Scientist: One feature of this site stands out, a methionine in a loop that several antibody side chains gather around. It belongs to spore coat protein Z from Psychrobacillus insolitus, possibly shown here as a single domain.

The target sequence is: MNAMKNSICEALHELKIFQDILTDYPNKYFGNLLSKIIDINTIPFSLITMSGGHMSQFDMEEDFETSYFRIESVDRTKGHVVISLLRPLDLEGNITNSRGHLFRLEKTDKIKTIDVSLISAVQPLTIELLKRNIIIEPKW

The starting antibody Fv is: VH: QVQLKESGPGLVAPSQSLSITCTVSGFSLTSVSMNWIRQPPGKGLEWLGMISRKGVTAYNSALKSRLSITKDNSKSQVFLKMNSLQTDDTARYYCARADEELYNNDFIAYWGQGTLVTVSA VL: DIQMTQTTSSLSASLGDRVTISCRASHDVDIYVNWYQQKPDGTLKLLIYYLGLLASGVPSRFSGSGSGTDYSLTISNLEQEDVATYFCQQKRRYTMTFGGGTKLEIK

This is the structural model for those sequences.
Amino acid sequence: MNAMKNSICEALHELKIFQDILTDYPNKYFGNLLSKIIDINTIPFSLITMSGGHMSQFDMEEDFETSYFRIESVDRTKGHVVISLLRPLDLEGNITNSRGHLFRLEKTDKIKTIDVSLISAVQPLTIELLKRNIIIEPKW
Amino acid sequence: QVQLKESGPGLVAPSQSLSITCTVSGFSLTSVSMNWIRQPPGKGLEWLGMISRKGVTAYNSALKSRLSITKDNSKSQVFLKMNSLQTDDTARYYCARADEELYNNDFIAYWGQGTLVTVSA
Amino acid sequence: DIQMTQTTSSLSASLGDRVTISCRASHDVDIYVNWYQQKPDGTLKLLIYYLGLLASGVPSRFSGSGSGTDYSLTISNLEQEDVATYFCQQKRRYTMTFGGGTKLEIK
């Protein structure tokens, strides 16, 4: 199948391409929000399931839940997307799954593979980064 | 071909420990999560716990204090140990494999045939 | 832990019927609902995963649906081989729970 699965795969593929293009852009001298995105090579996004909810993923080793992801690869033949989990933190450094309290998205090495047929929409957080000064940091 | 075979003691006295071995073939334990599930006679399914491909475990919260799941990747074996057995622990115990392509434990892709364990004085 | 309840423990229907088996979750489990078939000889297999995806080799007369806390398995055009017990199962986080099962018999 089908036109919707192909459309979601294309959106994820374009997101991956856009993320990769940003890393090739020379931007070390610009210290604003766009510069943060380019410097850490991450466009955070969320996924909407076929049931209409925000997709959540859990990491069992570090015991956290998140709805925020980084795209790692797309297998267009199998219809799979590989994502990494972003740890959502509030101002006090606690896990938050409230968008209103979100202050920081921390990169992790936690990988998940998702069947694209489970996805009805892809929601990049680029507007949120511009409006709310959300910080994306490497895992350290 | 994927195969899962449970081997257990059959009959165990109350208050003793249960040990069951699941021997697998056709795949590597480093590629999938494995689960233990039991079914008392005439009753439904009860998840006991799992061990991830990396060796991280999770257990049914009501039974956690009595359970231990381990594995030996080189021998293709997964082990269930359960302490302090009572007669209501009588059940068929299943070894079960998660999906390999998605690398998660969200559903059971393959079931073993199960081994009956009877707890009786 | 999230409870899964199948209130109908036993169900009888005729060949060719359309049958719906219900499952209710104590919490929203979204797409993380799976269905298993247990034949009378005790063998178990996956039927439906992630709400509505058919497992390999499962006939298209099986379907799954639902949202929030209410989920169902539908069997259209019931056949003799469908005599079995059907279990729903959730995995919203890292623990699994099963419904109590619904035994399907043919009149």
């Amino acid at each position: 199948m089908n036109a919707m699965k192909n459309s979601i795969c294309e959106a994820l593929h374009e997101l991956k391409i856009f993320q990769d293009i940003l890393t090739d852009y020379p931007n070390k001298y610009f210290g604003n929000l766009l510069s943060k995105i380019i410097d850490i090579n991450t466009i955070p996004f969320s996924l909407i399931t076929m049931s209409g909810g925000h997709m959540s993923q859990f990491d069992m080793e570090e015991d956290f839940e998140t709805s925020y992801f980084r795209i790692e690869s797309v297998d267009r033949t199998k219809g799979h997307v590989v994502i990494s989990l972003l740890r959502p933190l509030d101002l006090e450094g606690n896990i938050t799954n409230s968008r209103g309290h979100l202050f920081r998205l921390e990169k992790t090495d936690k990988i998940k593979t998702i069947d694209v047929s489970l996805i009805s929409a892809v929601q990049p957080l680029t507007i949120e980064l511009l409006k709310r000064n959300i910080i994306i940091e490497p895992k350290w | 071909q994927v195969q899962l075979k449970e081997s257990g003691p059959g009959l165990v006295a109350p208050s003793q420990s249960l040990s069951i071995t699941c021997t697998v073939s056709g795949f590597s334990l480093t590629s999938v999560s494995m689960n233990w599930i039991r079914q008392p006679p005439g009753k439904g399914l009860e998840w006991l716990g799992m061990i991830s491909r990396k060796g991280v475990t999770a257990y049914n919260s009501a039974l956690k204090s009595r359970l231990s799941i381990t594995k030996d990747n080189s021998k293709s074996q997964v082990f269930l140990k359960m302490n302090s057995l009572q007669t209501d622990d009588t059940a068929r115990y299943y070894c079960a494999r998660a999906d390999e392509e998605l690398y998660n434990n969200d559903f059971i892709a393959y079931w073993g045939q199960g081994t009956l364990v009877t707890v009786s004085a | 832990d999230i409870q899964m309840t199948q209130t109908t423990s036993s169900l009888s229907a005729s060949l060719g019927d359309r049958v719906t088996i219900s499952c209710r979750a104590s919490h929203d489990v979204d797409i993380y609902v799976n269905w298993y078939q247990q034949k009378p000889d005790g063998t178990l297999k996956l039927l439906i995963y992630y709400l509505g995806l058919l497992a390999s080799g499962v006939p298209s007369r099986f379907s799954g649906s639902g949202s929030g806390t209410d989920y169902s398995l539908t069997i259209s055009n019931l056949e003799q081989e469908d005599v079995a017990t059907y279990f729903c199962q959730q995995k919203r986080r890292y623990t699994m729970t099963f419904g109590g099962g619904t035994k399907l018999e043919i009149k």

Colleague: That is target Met60, numbering sequentially along each chain rather than by an antibody scheme. Heavy-chain Met50 and Val56 and light-chain Tyr94 pack against it. All structures and binding effects here come from computation, not measurement.

Scientist: What does heavy-chain p.Asn104Gln do? This CDR-H3 asparagine has no stable contact with the target.

Colleague: It is predicted to be neutral, so the starting design remains the incumbent. The longer amide reaches the backbone of target Thr113, but that hydrogen bond may only replace one with water.

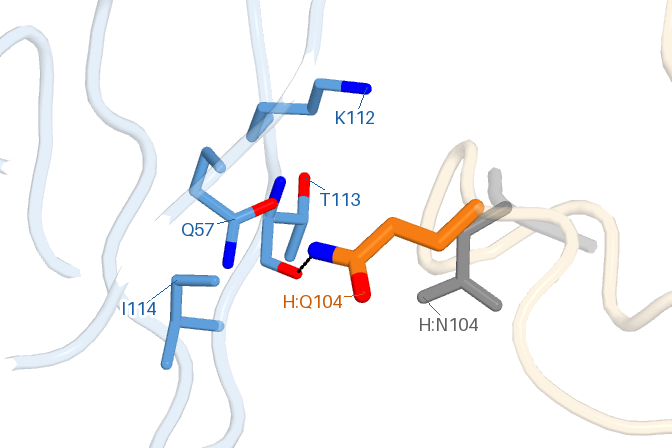
Heavy-chain p.Asn104Gln near target Lys112 and Thr113, with the old side chain gray, the new one orange and target residues blue. The close-ups each come from a single predicted structure, whose polar contacts are dashed; the description keeps to bonds found in a majority of the models.

Scientist: And light-chain p.Gly52Lys, at a CDR-L2 position with no lasting hold on the target?

Colleague: The design scores level with the incumbent and is set aside. The lysine finds no partner either, and a new hydrogen bond from light-chain Arg92 to target Ser56 brings no evident benefit.

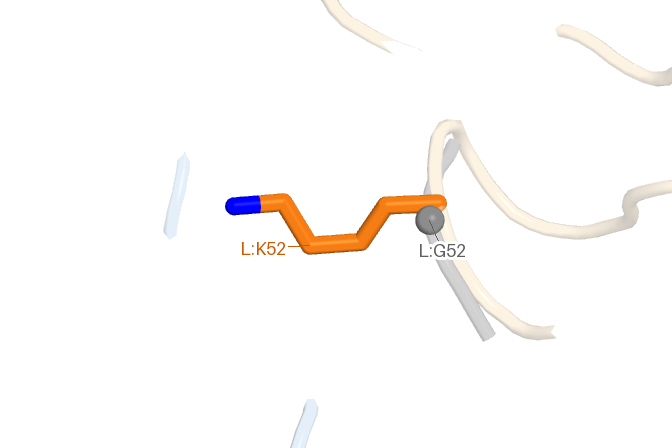
Light-chain p.Gly52Lys, with no target residue close enough to draw.

Scientist: Heavy-chain p.Tyr103Gly removes a CDR-H3 ring that only grazes target Thr113. What happens?

Colleague: The modelled interface improves, and this becomes the incumbent. Glycine makes no stable contact, so the contacts don't explain the gain. Perhaps the bulky ring hinders the loop from settling.

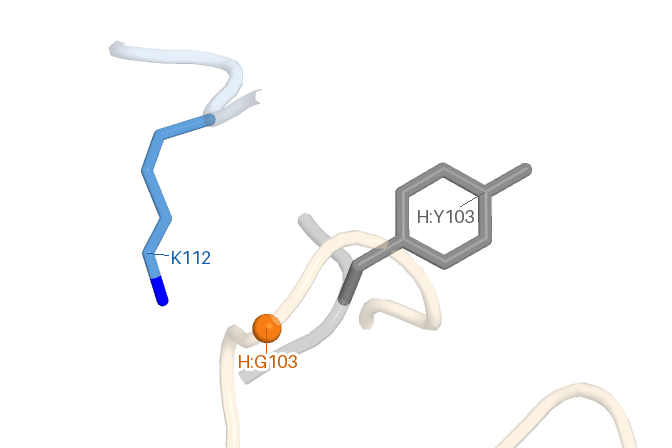
Heavy-chain p.Tyr103Gly near target Lys112, with the old binder laid onto the new pose.

Scientist: What about heavy-chain p.Lys54Gln with p.Gly103Ala? Lys54, in CDR-H2, forms a salt bridge with target Glu61, while Gly103 has no partner.

Colleague: Predicted affinity is about the same, and the incumbent stays. Gln54 only brushes Glu61, and Ala103 makes no lasting contact. Unless the mutations offset each other, the salt bridge is dispensable and position 103 needn't be glycine.

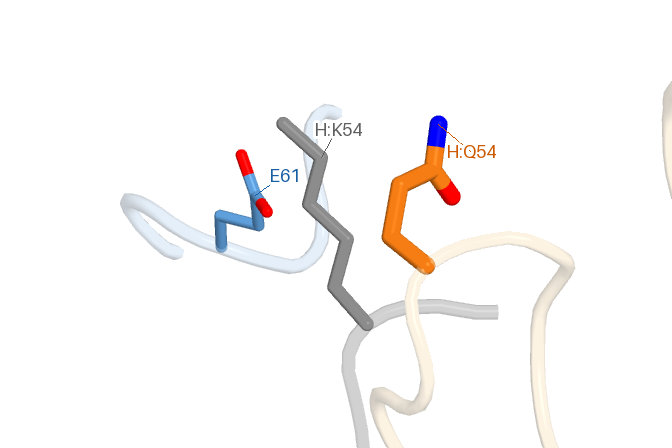
Heavy-chain p.Lys54Gln beside target Glu61.

Scientist: Suppose heavy-chain p.Thr57Pro is paired with light-chain p.Leu53Ile. The threonine skims target Met60, and the leucine packs against target Leu118.

Colleague: The pair is neutral in silico and isn't kept. Proline skims Met60 too, while isoleucine only lightly meets target Ser117 and Leu118. A similarly sized aliphatic group seems acceptable beside this helix, even with looser packing.

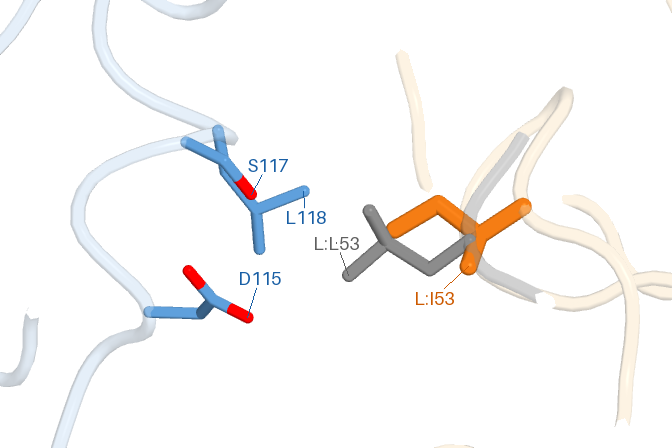
Light-chain p.Leu53Ile beside target Asp115, Ser117 and Leu118.

Scientist: How does heavy-chain p.Thr57Tyr fare with light-chain p.Leu51Asn? The old residues have only glancing contact, with target Met60 and Ser51 respectively.

Colleague: The modelled interface is no better or worse, so the incumbent holds. Both replacements keep those faint contacts, suggesting that the positions lie on the rim, where size and polarity matter less.

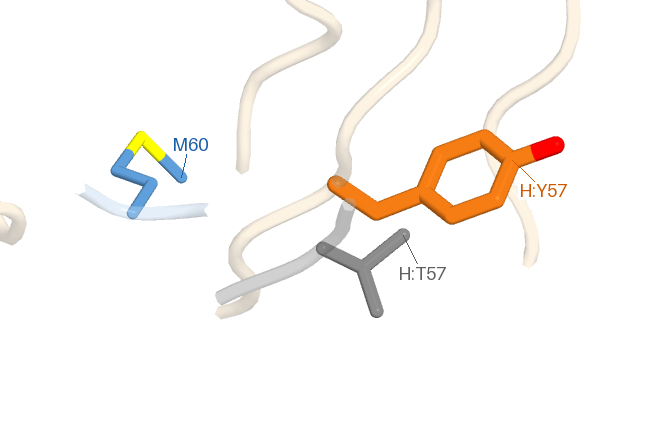
Heavy-chain p.Thr57Tyr near target Met60.

Scientist: Does heavy-chain p.Gly103Lys matter, given that the glycine has no stable target contact?

Colleague: It is predicted to be neutral, and glycine stays. Lysine doesn't engage the target either. Since a long, flexible side chain is tolerated, the earlier gain probably comes from losing tyrosine rather than from having a tiny residue.

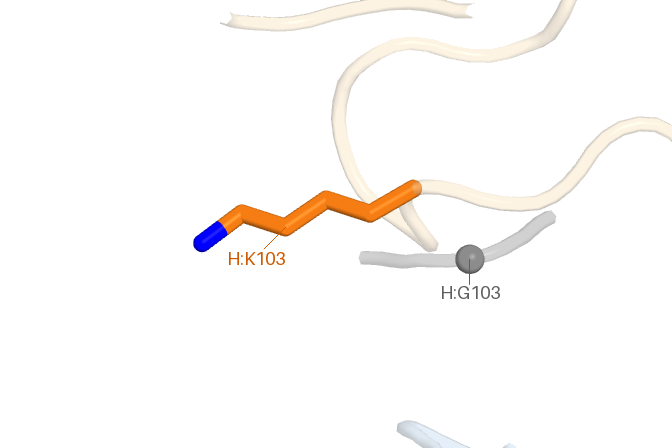
Heavy-chain p.Gly103Lys, with the old binder laid onto the new pose and no target residue near enough to draw.

Scientist: Consider heavy-chain p.Arg53Lys with light-chain p.Ile31Val. The arginine has no steady partner, and the CDR-L1 isoleucine packs against target Thr49 and Leu118.

Colleague: This design outperforms the incumbent in silico and replaces it, carrying both mutations forward. Val31 keeps those contacts and adds target Ser51, while light-chain Leu53 moves from target Leu118 to Ser117. Heavy-chain Lys53 still has no partner. The smaller valine may let CDR-L1 sit closer, but neither mutation appears alone, so the credit can't be assigned.

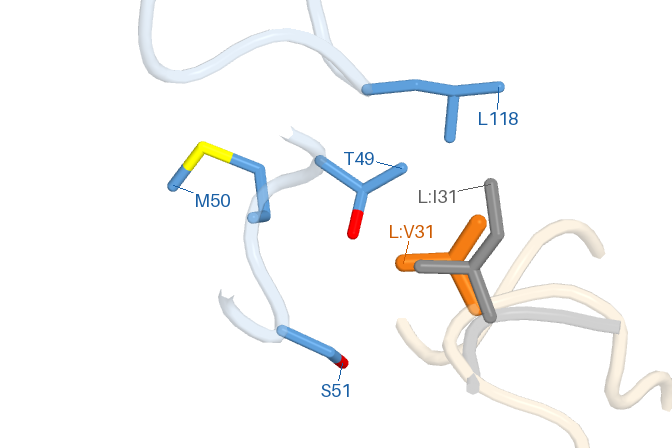
Light-chain p.Ile31Val among target Thr49, Met50, Ser51 and Leu118.

Scientist: Next door, light-chain Asp30 packs against target Thr49 and hydrogen-bonds to it. What does p.Asp30Tyr do?

Colleague: Predicted affinity is lower, so aspartate stays. Tyrosine loses both interactions and merely brushes target Ser51 and Gly52. A short carboxylate is well suited to accepting a hydrogen bond from threonine, and the ring probably can't fit the same spot.

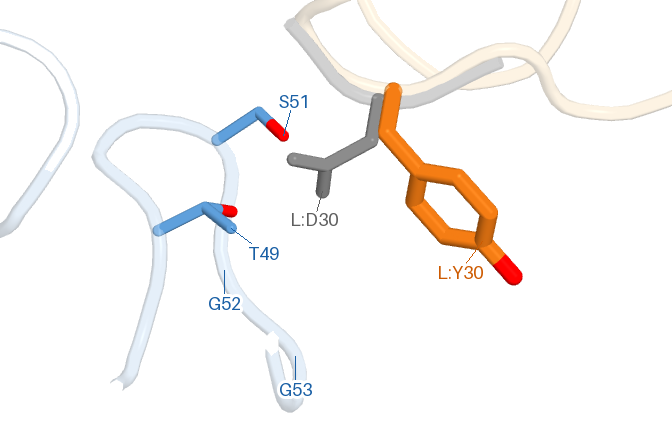
Light-chain p.Asp30Tyr near target Thr49, Ser51, Gly52 and Gly53.

Scientist: And heavy-chain p.Val56Lys, where the valine rests against target Met60 and Glu61?

Colleague: It ties with the incumbent in silico and is dropped. Lysine still packs on Met60, presumably through its hydrocarbon stem, but forms no salt bridge with Glu61. A nearby opposite charge doesn't guarantee pairing.

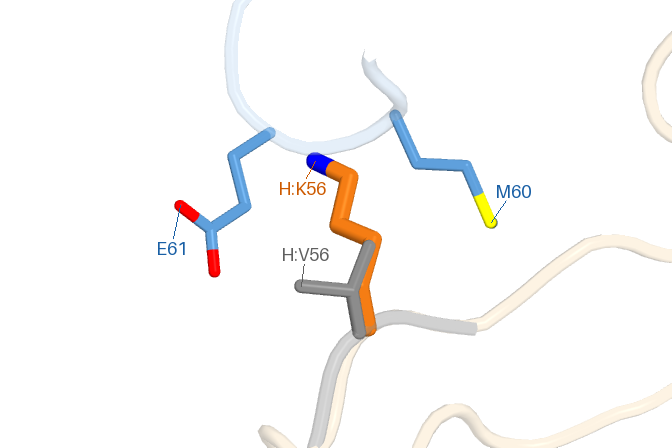
Heavy-chain p.Val56Lys beside target Met60 and Glu61.

Scientist: What if heavy-chain p.Thr57Ser accompanies light-chain p.Asp30Ala? Thr57 grazes target Met60, and Asp30 has its hydrogen bond and packing with target Thr49.

Colleague: That is predicted to be deleterious, and neither is kept. Ser57 loses touch with Met60, while Ala30 gives up Thr49 and only skims target Ser51. The pair can't be separated, but I suspect position 30, since both small and large replacements lose Thr49 and both designs fall behind.

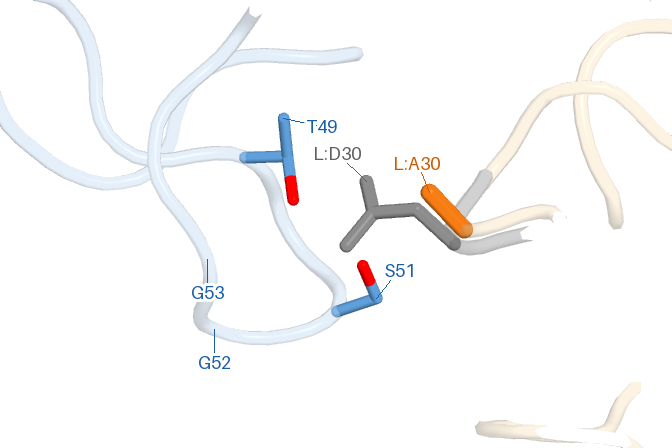
Light-chain p.Asp30Ala near target Thr49, Ser51, Gly52 and Gly53.

Scientist: How about light-chain p.Leu51Gln with p.Leu53Phe? Leu51 lightly meets target Ser51, and Leu53 packs against target Ser117.

Colleague: The modelled interface deteriorates sharply, so the incumbent stands. Gln51 has no stable contact, while Phe53 still packs on Ser117. Light-chain Asp30 gains a hydrogen bond to target Ser51, but light-chain Val31 loses its packing on target Thr49 and Leu118. Added bulk in CDR-L2 may dislodge the neighboring loop, though either mutation could be responsible.

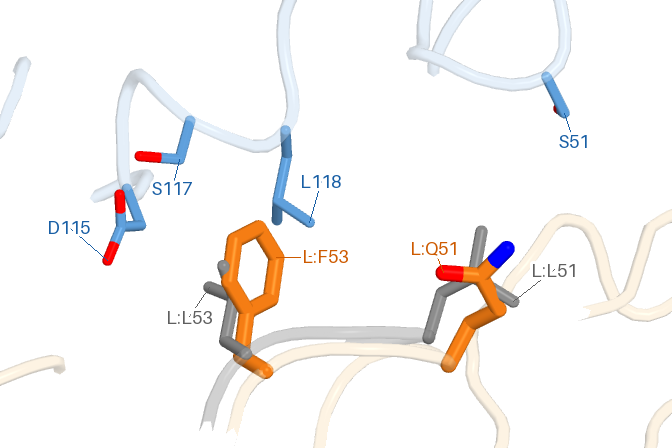
Light-chain p.Leu53Phe and p.Leu51Gln near target Ser51, Asp115, Ser117 and Leu118.

Scientist: What does heavy-chain p.Asn104Gln do in the present incumbent, where the asparagine just reaches target Thr113?

Colleague: Predicted affinity again hardly moves, and asparagine stays. Glutamine hydrogen-bonds to the Thr113 backbone and packs against target Lys112, while light-chain Tyr32 gains a hydrogen bond to target Gln57. These polar contacts may barely repay the cost of shedding water.

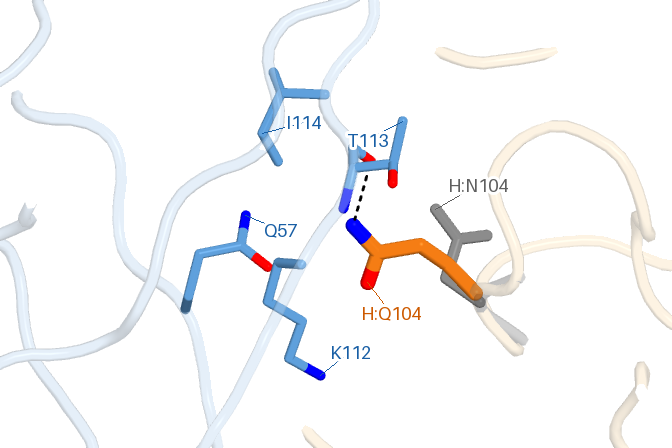
Heavy-chain p.Asn104Gln near target Gln57, Lys112, Thr113 and Ile114.

Scientist: Take heavy-chain p.Leu102Gln with light-chain p.Tyr32His. The leucine packs against target His80 and Thr113, and the tyrosine brushes target Met55, Ser56 and Gln57.

Colleague: The design scores far below the incumbent and is discarded. The antibody shifts on the target. Gln102 makes a backbone-to-backbone hydrogen bond with Thr113 but loses the packing, and His32 hydrogen-bonds to the Ser56 backbone. Heavy-chain Glu101 loses its salt bridge with target Lys78 and its contact with His80, and light-chain Leu53 leaves target Ser117. Heavy-chain Ser52 and Lys54 gain contacts with target Glu61, but Lys54 also nears the like charge of target Lys110. Leucine plausibly anchors CDR-H3 in a way polar glutamine can't, although the histidine may share the blame.

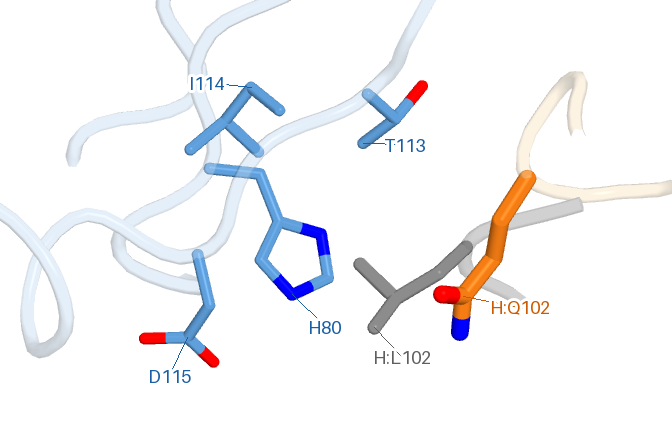
Heavy-chain p.Leu102Gln beside target His80, Thr113, Ile114 and Asp115.

Scientist: And heavy-chain p.Ala58Trp with light-chain p.Tyr94Leu? The alanine grazes target Met60, while the CDR-L3 tyrosine packs against target Phe58 and Met60 and hydrogen-bonds to target Asp63.

Colleague: Together they are predicted to be neutral, leaving the incumbent in place. Leu94 keeps the hydrophobic packing without the hydrogen bond, and Trp58 packs against Asp63. Elsewhere the heavy chain gains contacts with target Glu61, Lys112 and Thr113, while packing is lost at target His80, Ser117 and Leu118. The gains and losses may cancel.

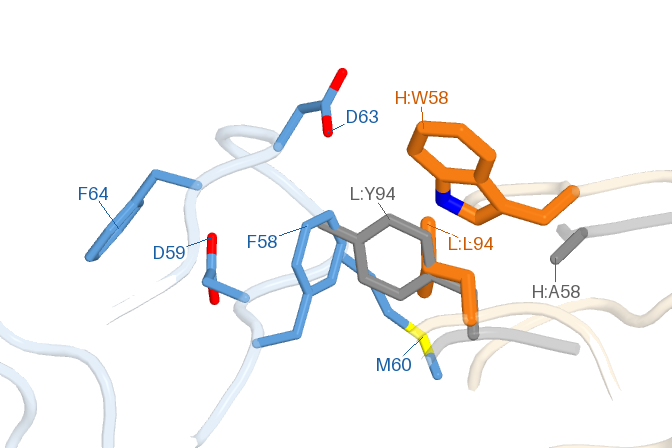
Light-chain p.Tyr94Leu and heavy-chain p.Ala58Trp around target Phe58, Met60 and Asp63.

Scientist: Which design comes out best overall?

Colleague: The one with heavy-chain p.Arg53Lys and p.Tyr103Gly and light-chain p.Ile31Val. Its predicted affinity is far higher than that of the start, and its interface is modelled with confidence.

Its sequence is: VH: QVQLKESGPGLVAPSQSLSITCTVSGFSLTSVSMNWIRQPPGKGLEWLGMISKKGVTAYNSALKSRLSITKDNSKSQVFLKMNSLQTDDTARYYCARADEELGNNDFIAYWGQGTLVTVSA VL: DIQMTQTTSSLSASLGDRVTISCRASHDVDVYVNWYQQKPDGTLKLLIYYLGLLASGVPSRFSGSGSGTDYSLTISNLEQEDVATYFCQQKRRYTMTFGGGTKLEIK

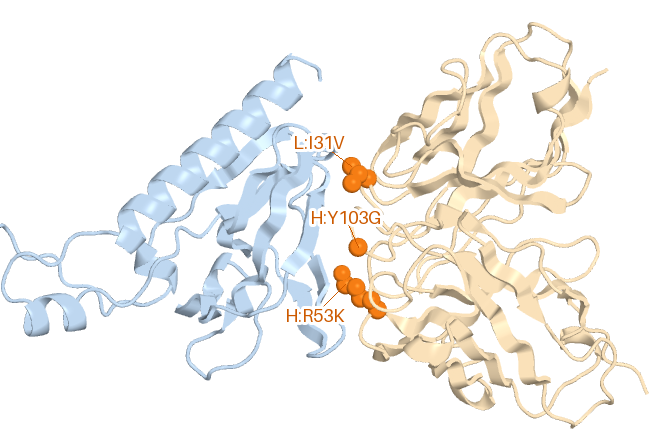
The final complex, with the target pale blue, the binder pale orange and side chains that differ from the start as orange spheres.

Scientist: So what does this target want from a binder?

Colleague: The predictions favor a short hydrogen-bond acceptor, light-chain Asp30, at target Thr49, with compact, nonpolar light-chain Val31 against target Thr49, Ser51 and Leu118. Light-chain Tyr50 and Leu53 cover the same helix at target Leu118 and Ser117. In the heavy chain, they favor hydrophobic Leu102 on target His80 and Thr113, with acidic Glu101 paired to target Lys78.

Target Met60 and Phe58 are met by nonpolar surface from heavy-chain Met50 and Val56 and light-chain Tyr94, with some latitude at the latter two. Light-chain Arg93 adds packing on target Phe58 and a salt bridge to target Glu65, though it is never varied.

The predictions argue against tyrosine at heavy-chain 103, replacing light-chain Asp30, combining glutamine and phenylalanine at light-chain 51 and 53, and changing heavy-chain Leu102 and light-chain Tyr32 together to more polar residues. Extra hydrogen bonds at the rim bring no clear predicted gain.